Researcher: The target is methylated-DNA--protein-cysteine methyltransferase from Halobacteriovorax, possibly just one domain of it.

Its sequence is: MDAILSTKLGKFYIQYSSKGLSLLSFTIPRKVESSSADQKFIKTVTKELNDYADGKLKKFSIKLDLEGTEFQKSVWKQLQKIKYGEVKSYGEIAKAINLEGGQRAVGGANNKNRIPIIIPCHRVIKSDGGLGGYAGGLRLKEKLLAIEGVAINI

The starting 74-residue minibinder is: SLKEDHGVLPRILNAMFAFIVGMELKMKSDKRNSERSDPRFVKLYYDLMTVFADLNDIFDAMKDEIEAREAIQQ

Predicted complex (target, then binder):
């Protein structure tokens, strides 16, 4: 199942199953047709993204259906623990999964997050306070952090 | 097939993740007991971590290529 969402944060392509949301993409495919789209689910995801954009929503309620290696899932689980308005370094995430030498691998898994914003990969920054990377571009990362009231160096 | 978590590479990555975590827990236990870890064990840990990061990069690139080809086919 797939759909295109129009939100205050922009347009997103989503995929979902009966278990939940499986993809939130910044890249819109040329053709998207979902003849059996779940309109209630689509409206719920759109509403929560809009409420987040307005600063009204600090925790998403949307069920997720994630695929990945055990390593990737361990990283994404740690991302979900980062509260609204808080940040963690790549090293802190690596430490949390007992992989303190694994910052590069953690950065890769962070960038391969299939459900950005809802799984808050934008809340991971460099230890010096710099932004690092972001799959949706650093401008969007800055916007998301600004919504949450987080001050960033550079 | 390398498309799914059931392929050979994801299984290798899962095994490597578990093994490297076990090595780190051993080194943490050594530290808690005021013991130094064997330098050869520490070197192996960092060497395995490098390979692990490289294999994750390869896996991600292969998935990106498969997804890109599927988008073109439709």
């Amino acid at each position: 199942m797939d759909a295109i969402l129009s939100t205050k944060l922009g347009k997103f392509y989503i995929q979902y199953s009966s278990k939940g949301l499986s993809l939130l993409s910044f890249t819109i495919p040329r053709k998207v047709e979902s003849s059996s789209a779940d309109q209630k689910f689509i409206k719920t995801v759109t509403k929560e993204l809009n409420d987040y954009a307005d600063g009204k929503l600090k925790k998403f309620s949307i069920k997720l259906d994630l695929e990945g290696t055990e390593f990737q899932k361990s990283v994404w689980k740690q991302l979900q623990k980062i509260k609204y308005g808080e940040v963690k370094s790549y090293g802190e995430i690596a430490k949390a999964i007992n992989l303190e030498g694994g910052q590069r691998a953690v950065g890769g898994a962070n960038n391969k997050n299939r459900i950005p914003i809802i799984i808050p990969c934008h809340r991971v920054i460099k230890s010096d306070g710099g932004l690092g990377g972001y799959a949706g571009g650093l401008r969007l990362k800055e916007k998301l952090l600004a919504i949450e009231g987080v001050a960033i160096n550079i | 097939s390398l498309k799914e978590d059931h392929g050979v590479l994801p299984r290798i990555l899962n095994a490597m993740f578990a093994f490297i975590v076990g090595m780190e827990l051993k080194m943490k236990s050594d530290k808690r007991n005021s013991e130094r870890s064997d330098p050869r064990f520490v070197k192996l840990y960092y060497d395995l971590m490098t390979v692990f990061a490289d294999l994750n990069d390869i896996f991600d690139a292969m998935k990106d290529e498969i997804e890109a080809r599927e988008a073109i086919q439709q």

Where does it sit?

Modeller: Its two helices cover a target surface that includes nonpolar F71, L99 and A105, loop residue T69, and positively charged R104, K112 and R114. All structures and binding effects here are computed, not measured.

Researcher: With the start as our working design, does the binder swap A53Y tighten binding?

Modeller: No, predicted binding is far weaker. Binder A53 rests against target A105, whereas the tyrosine design has no reliable pose. The ring is probably too big for that spot.

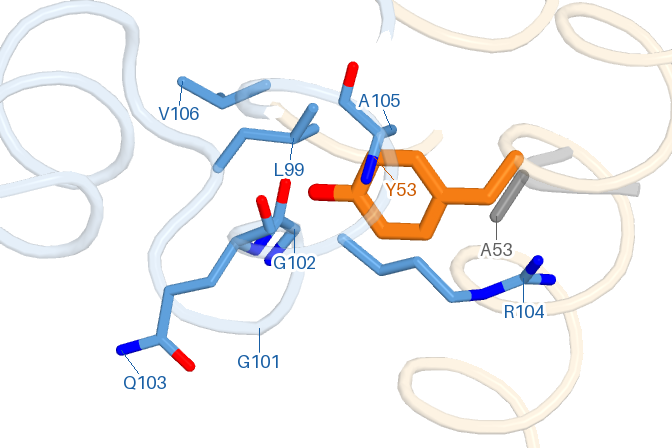
A53Y is overlaid on the earlier pose near target R104 and A105, with the old side chain gray, the new orange and target residues blue. Dashes in these pictures mark polar contacts in a single prediction; the text goes by what most predictions agree on, which may be fewer bonds.

Researcher: Is E24I+N56H a gain, a loss or neutral?

Modeller: A large predicted loss. Binder E24 hydrogen-bonds to the backbone of target L99 and E100, despite E100's like charge, and binder N56 touches target F71. Isoleucine cannot make those bonds, but with two swaps and no dependable pose, the blame stays unassigned.

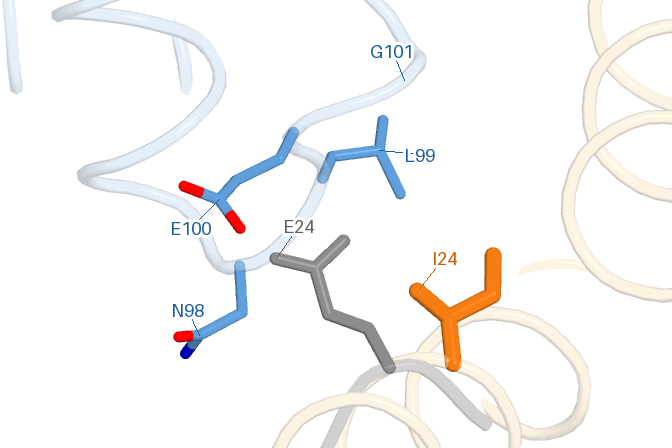
E24I is overlaid on the earlier pose beside target N98, L99 and E100.

Researcher: What should P10N do to target engagement?

Modeller: Engagement is predicted to be much weaker. Binder P10, in the first helix, only grazes target T69, and the asparagine design cannot be placed with confidence. So faint a contact doesn't explain the drop.

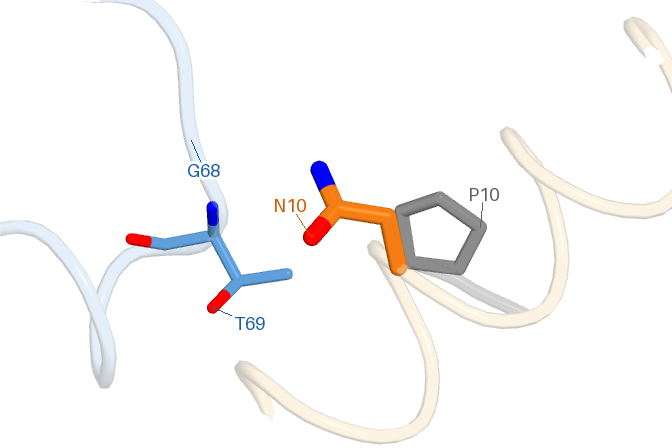
P10N is overlaid on the earlier pose near target G68 and T69.

Researcher: If the binder carried P10K, would binding get stronger?

Modeller: Yes, it is expected to strengthen. Lysine lies against target T69, which proline hardly reaches. Its long hydrocarbon stem may supply packing that neither proline nor asparagine offers. An unfavorable pairing of binder K63 with target R114 also disappears. P10K joins the working design.

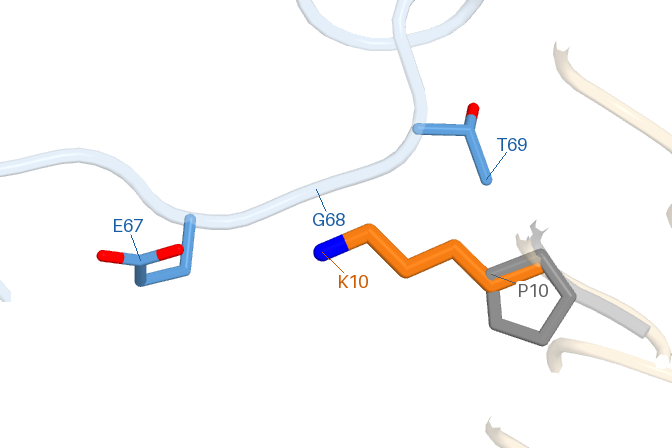
P10K is shown with target E67, G68 and T69.

Researcher: Does N14T+D64Q bind more tightly than this working design?

Modeller: No, less tightly, by prediction. Binder N14 packs against target E70 and hydrogen-bonds to its backbone, while binder D64 forms a salt bridge with target K112. Both replacements merely brush those partners, and this design alone cannot say which loss matters.

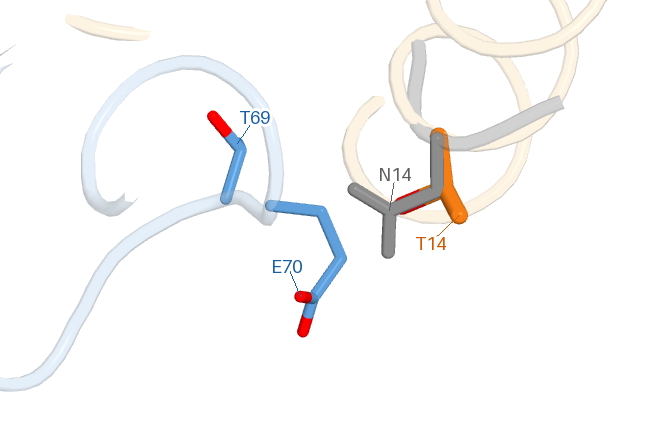
N14T is shown beside target T69 and E70.

Researcher: How would you label M49L+F59Y: gain, loss or neutral?

Modeller: A predicted gain. In the binder's second helix, L49 keeps methionine's contacts with target L99 and G101 but drops G102. Binder Y59 rests on target T69, as phenylalanine does. Leucine is less flexible and tyrosine adds a hydroxyl, but the contacts don't explain the gain or single out either swap. Both join P10K in the working design.

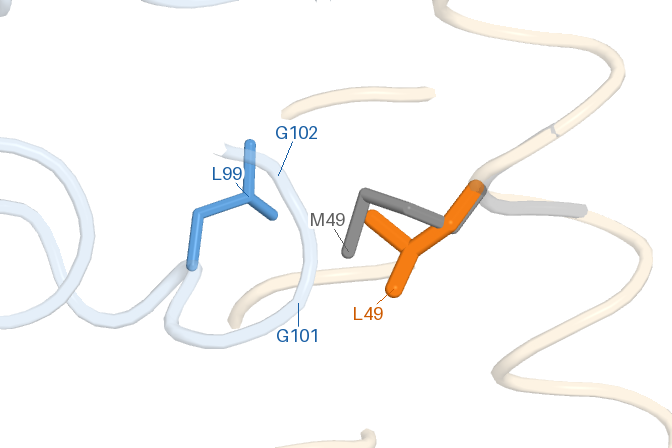
M49L is shown with target L99, G101 and G102.

Researcher: Predict the consequence of F17W for engagement.

Modeller: Much weaker engagement is expected. Tryptophan meets the same target residues as phenylalanine: E70, F71, S74 and L99. However, binder N56 loses contact with target F71, suggesting that the larger ring disturbs the neighboring fit.

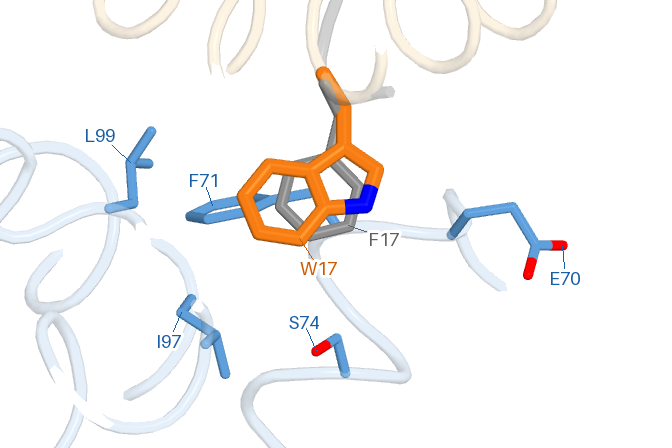
F17W is shown among target E70, F71, S74 and L99.

Researcher: Would binding strengthen with L49S+Y59L?

Modeller: No, it is predicted to weaken. Binder S49 keeps target G101 but loses L99, and binder L59 scarcely reaches target T69. Binder L13 also leaves that threonine. New contacts from binder Y45 and Y46 to the target loop around G101 apparently don't compensate for the lost packing. Either swap could be responsible.

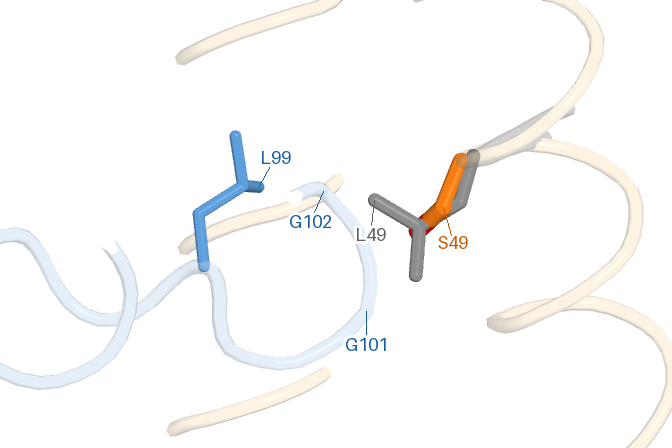
L49S is shown beside target L99, G101 and G102.

Researcher: Does the I72A design bind more tightly?

Modeller: No, about as tightly in the prediction. Neither side chain at this position, late in the binder's second helix, makes lasting target contact, so trimming it plausibly costs little. The working design keeps I72.

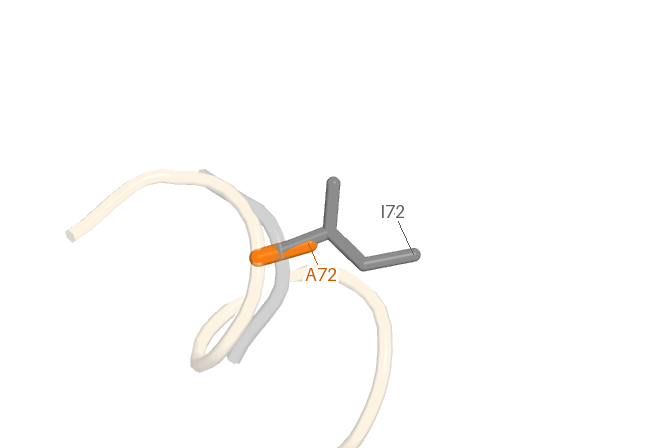
I72A is shown with no target residue close enough to draw.

Researcher: Gain, loss or neutral for F17L+L25K?

Modeller: A computed loss. Binder L17 retains target E70 and F71 but misses S74 and L99, and binder K25 gives up leucine's contact with target N98. Binder V21 and E24 also slip off that asparagine. Binder E24 shifts a hydrogen bond from the backbone of target L99 to G101, and binder K10 gains one to target G68. Thinner packing probably outweighs that addition, though the swaps aren't separated.

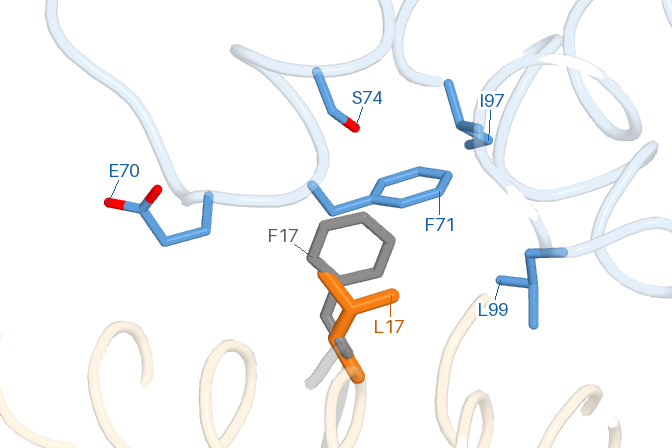
F17L is shown among target E70, F71, S74 and L99.

Researcher: What do you expect from D64Q alone?

Modeller: Essentially no change in predicted engagement. Glutamine loses the salt bridge and only skims target K112, so that bridge appears dispensable. This points to N14T, with its lost backbone hydrogen bond, as the likely cause of the N14T+D64Q loss. The working design retains D64.

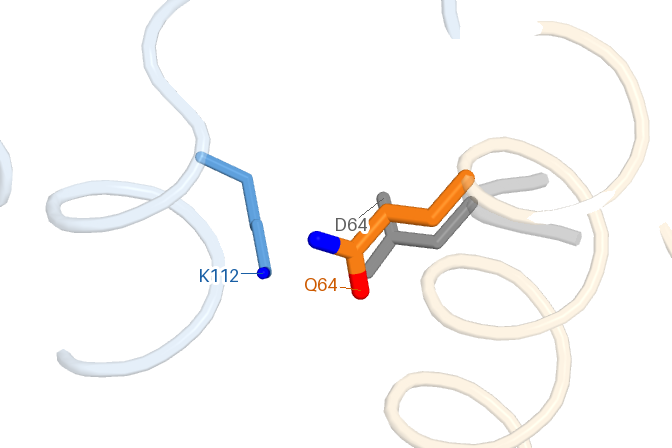
D64Q is shown beside target K112.

Researcher: If the binder carried Y59N+D64Y, would it bind more strongly?

Modeller: No, modelled binding weakens greatly. Binder N59 makes only glancing contact with target T69 and Q72, and binder Y64 finds no steady partner in place of target K112. Binder E24 and K28 each lose a hydrogen bond, and binder K63 again approaches target R114. Since D64Q is tolerated, I suspect the missing ring at 59, but tyrosine at 64 could carry its own cost.

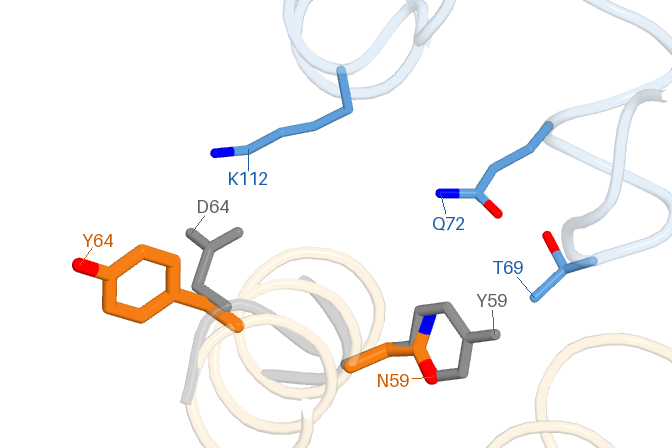
Y59N+D64Y is shown with target T69, Q72 and K112.

Researcher: Does F52N+D54E hold the target more tightly?

Modeller: No, far less tightly, as computed. Binder F52 nestles against target F71, L99 and A105, and binder D54 forms a salt bridge with target R104. The new design has no trustworthy pose. Polar asparagine seems ill suited to that greasy patch, although the longer glutamate might also misplace its charge.

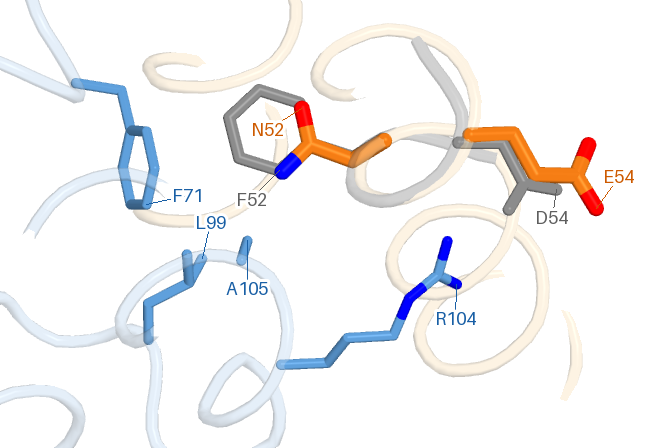
F52N+D54E is overlaid on the earlier pose near target F71, L99, R104 and A105.

Researcher: Which label fits F52M: gain, loss or neutral?

Modeller: A large predicted loss. Of phenylalanine's three target partners, methionine keeps only F71. Binder V21 and N56 also lose their contacts with target N98 and F71, respectively. Being nonpolar seems insufficient here, and the broad, rigid ring is probably what spans the patch.

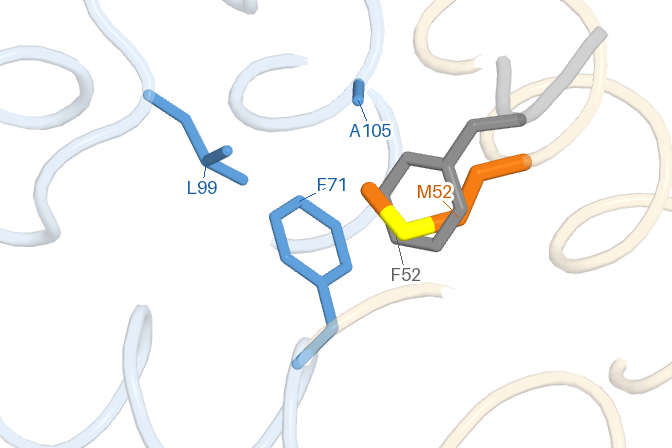
F52M is shown with target F71, L99 and A105.

Researcher: How should V21W affect engagement?

Modeller: Predicted engagement is weaker. Both side chains touch target N98, but with tryptophan, binder F52 loses target L99. Extra bulk on the first helix may nudge the second away from the nonpolar patch.

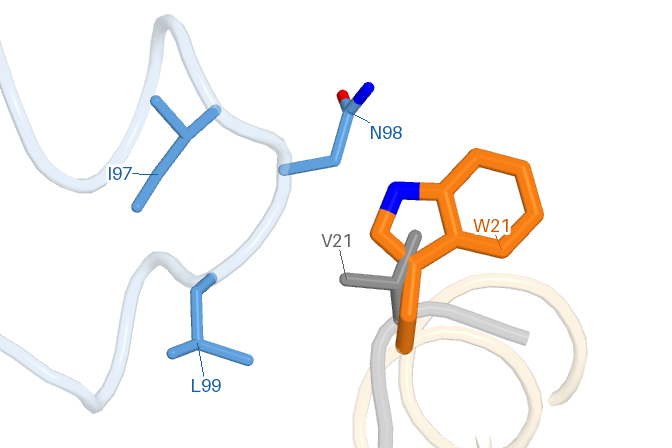
V21W is shown beside target I97, N98 and L99.

Researcher: Would I20V make binding stronger?

Modeller: No, it is expected to stay about the same. Valine is one carbon smaller but still reaches target L99, which apparently suffices. Binder K28 loses its hydrogen bond to target N98 without evident cost. The working design keeps I20.

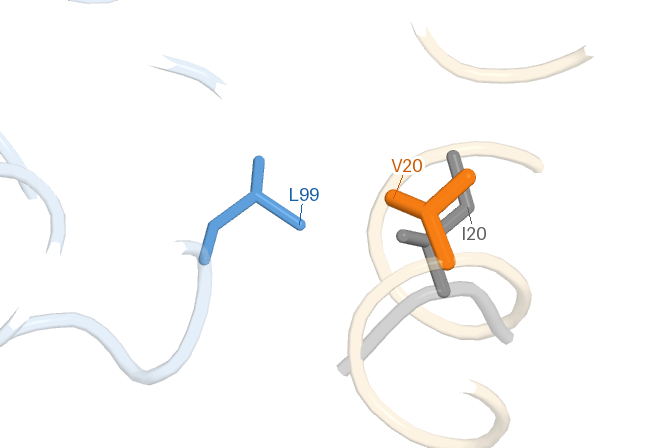
I20V is shown beside target L99.

Researcher: Is binding tighter with L13D?

Modeller: No, it is predicted to be far weaker. Binder L13 leans on target T69, whereas aspartate holds no stable contact, and binder F52 also loses target A105. A short, charged side chain that prefers water is probably a poor substitute for leucine's packing.

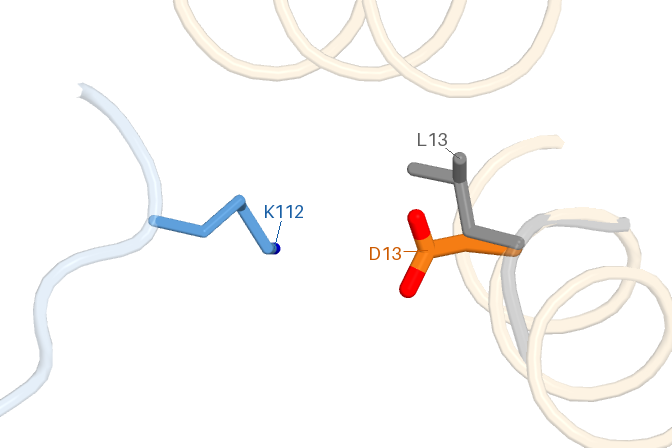
L13D is shown with target K112, with the old binder overlaid on the new pose.

Researcher: Would you call Y59S+D60W a gain, a loss or neutral?

Modeller: A large computed loss. Binder S59 lets go of target T69. Binder W60 touches target Q72, W76 and K112 but lacks aspartate's hydrogen bond to Q72. Binder K63 gains contact with target R114, while binder F52 loses target L99 and binder K28 its bond to target N98. This fits a need for a ring at 59, though every design removing it also carries another swap.

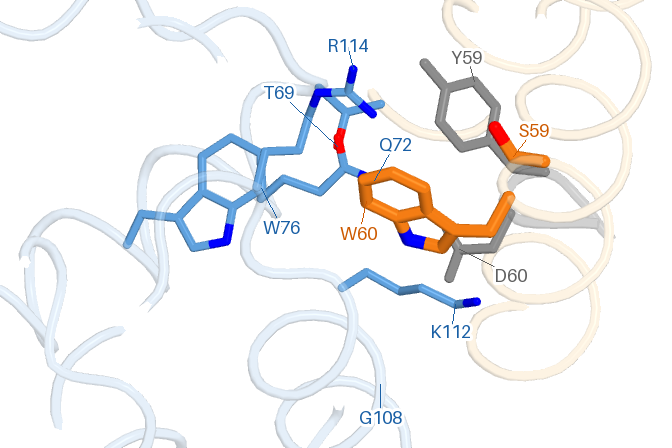
Y59S+D60W is shown with target T69, Q72, W76, K112 and R114.

Researcher: Which design comes out best overall?

Modeller: The one carrying P10K+M49L+F59Y, which is predicted to bind far better than the start and has a confidently modelled interface.

Its sequence is: SLKEDHGVLKRILNAMFAFIVGMELKMKSDKRNSERSDPRFVKLYYDLLTVFADLNDIYDAMKDEIEAREAIQQ

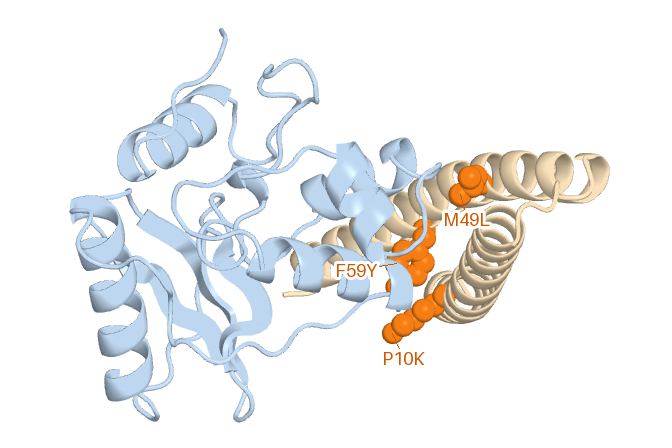
The whole final complex shows the target in pale blue, the binder in pale orange and the P10K+M49L+F59Y side chains as orange spheres.

Researcher: So what does this target want from a binder?

Modeller: The predictions favor closely fitted nonpolar packing. Binder F17 and F52 cover target F71 and L99, with binder L49 and either isoleucine or valine at 20 also meeting that leucine. Around target T69, they favor binder K10, L13 and probably an aromatic ring at 59, though the evidence for 49 and 59 comes only from paired swaps.

Among polar contacts, they favor keeping binder N14's hydrogen bond to the target backbone. Less certainly, they support binder E24 against the target's L99 and E100 backbone, D54 facing target R104, and D60 facing target Q72. Binder positions 64 and 72 tolerate glutamine and alanine, respectively.

In the binder, they argue against bulky rings at 21 and 53, tryptophan at 17, methionine at 52, aspartate at 13 and asparagine at 10. Shape appears to matter here as much as greasiness.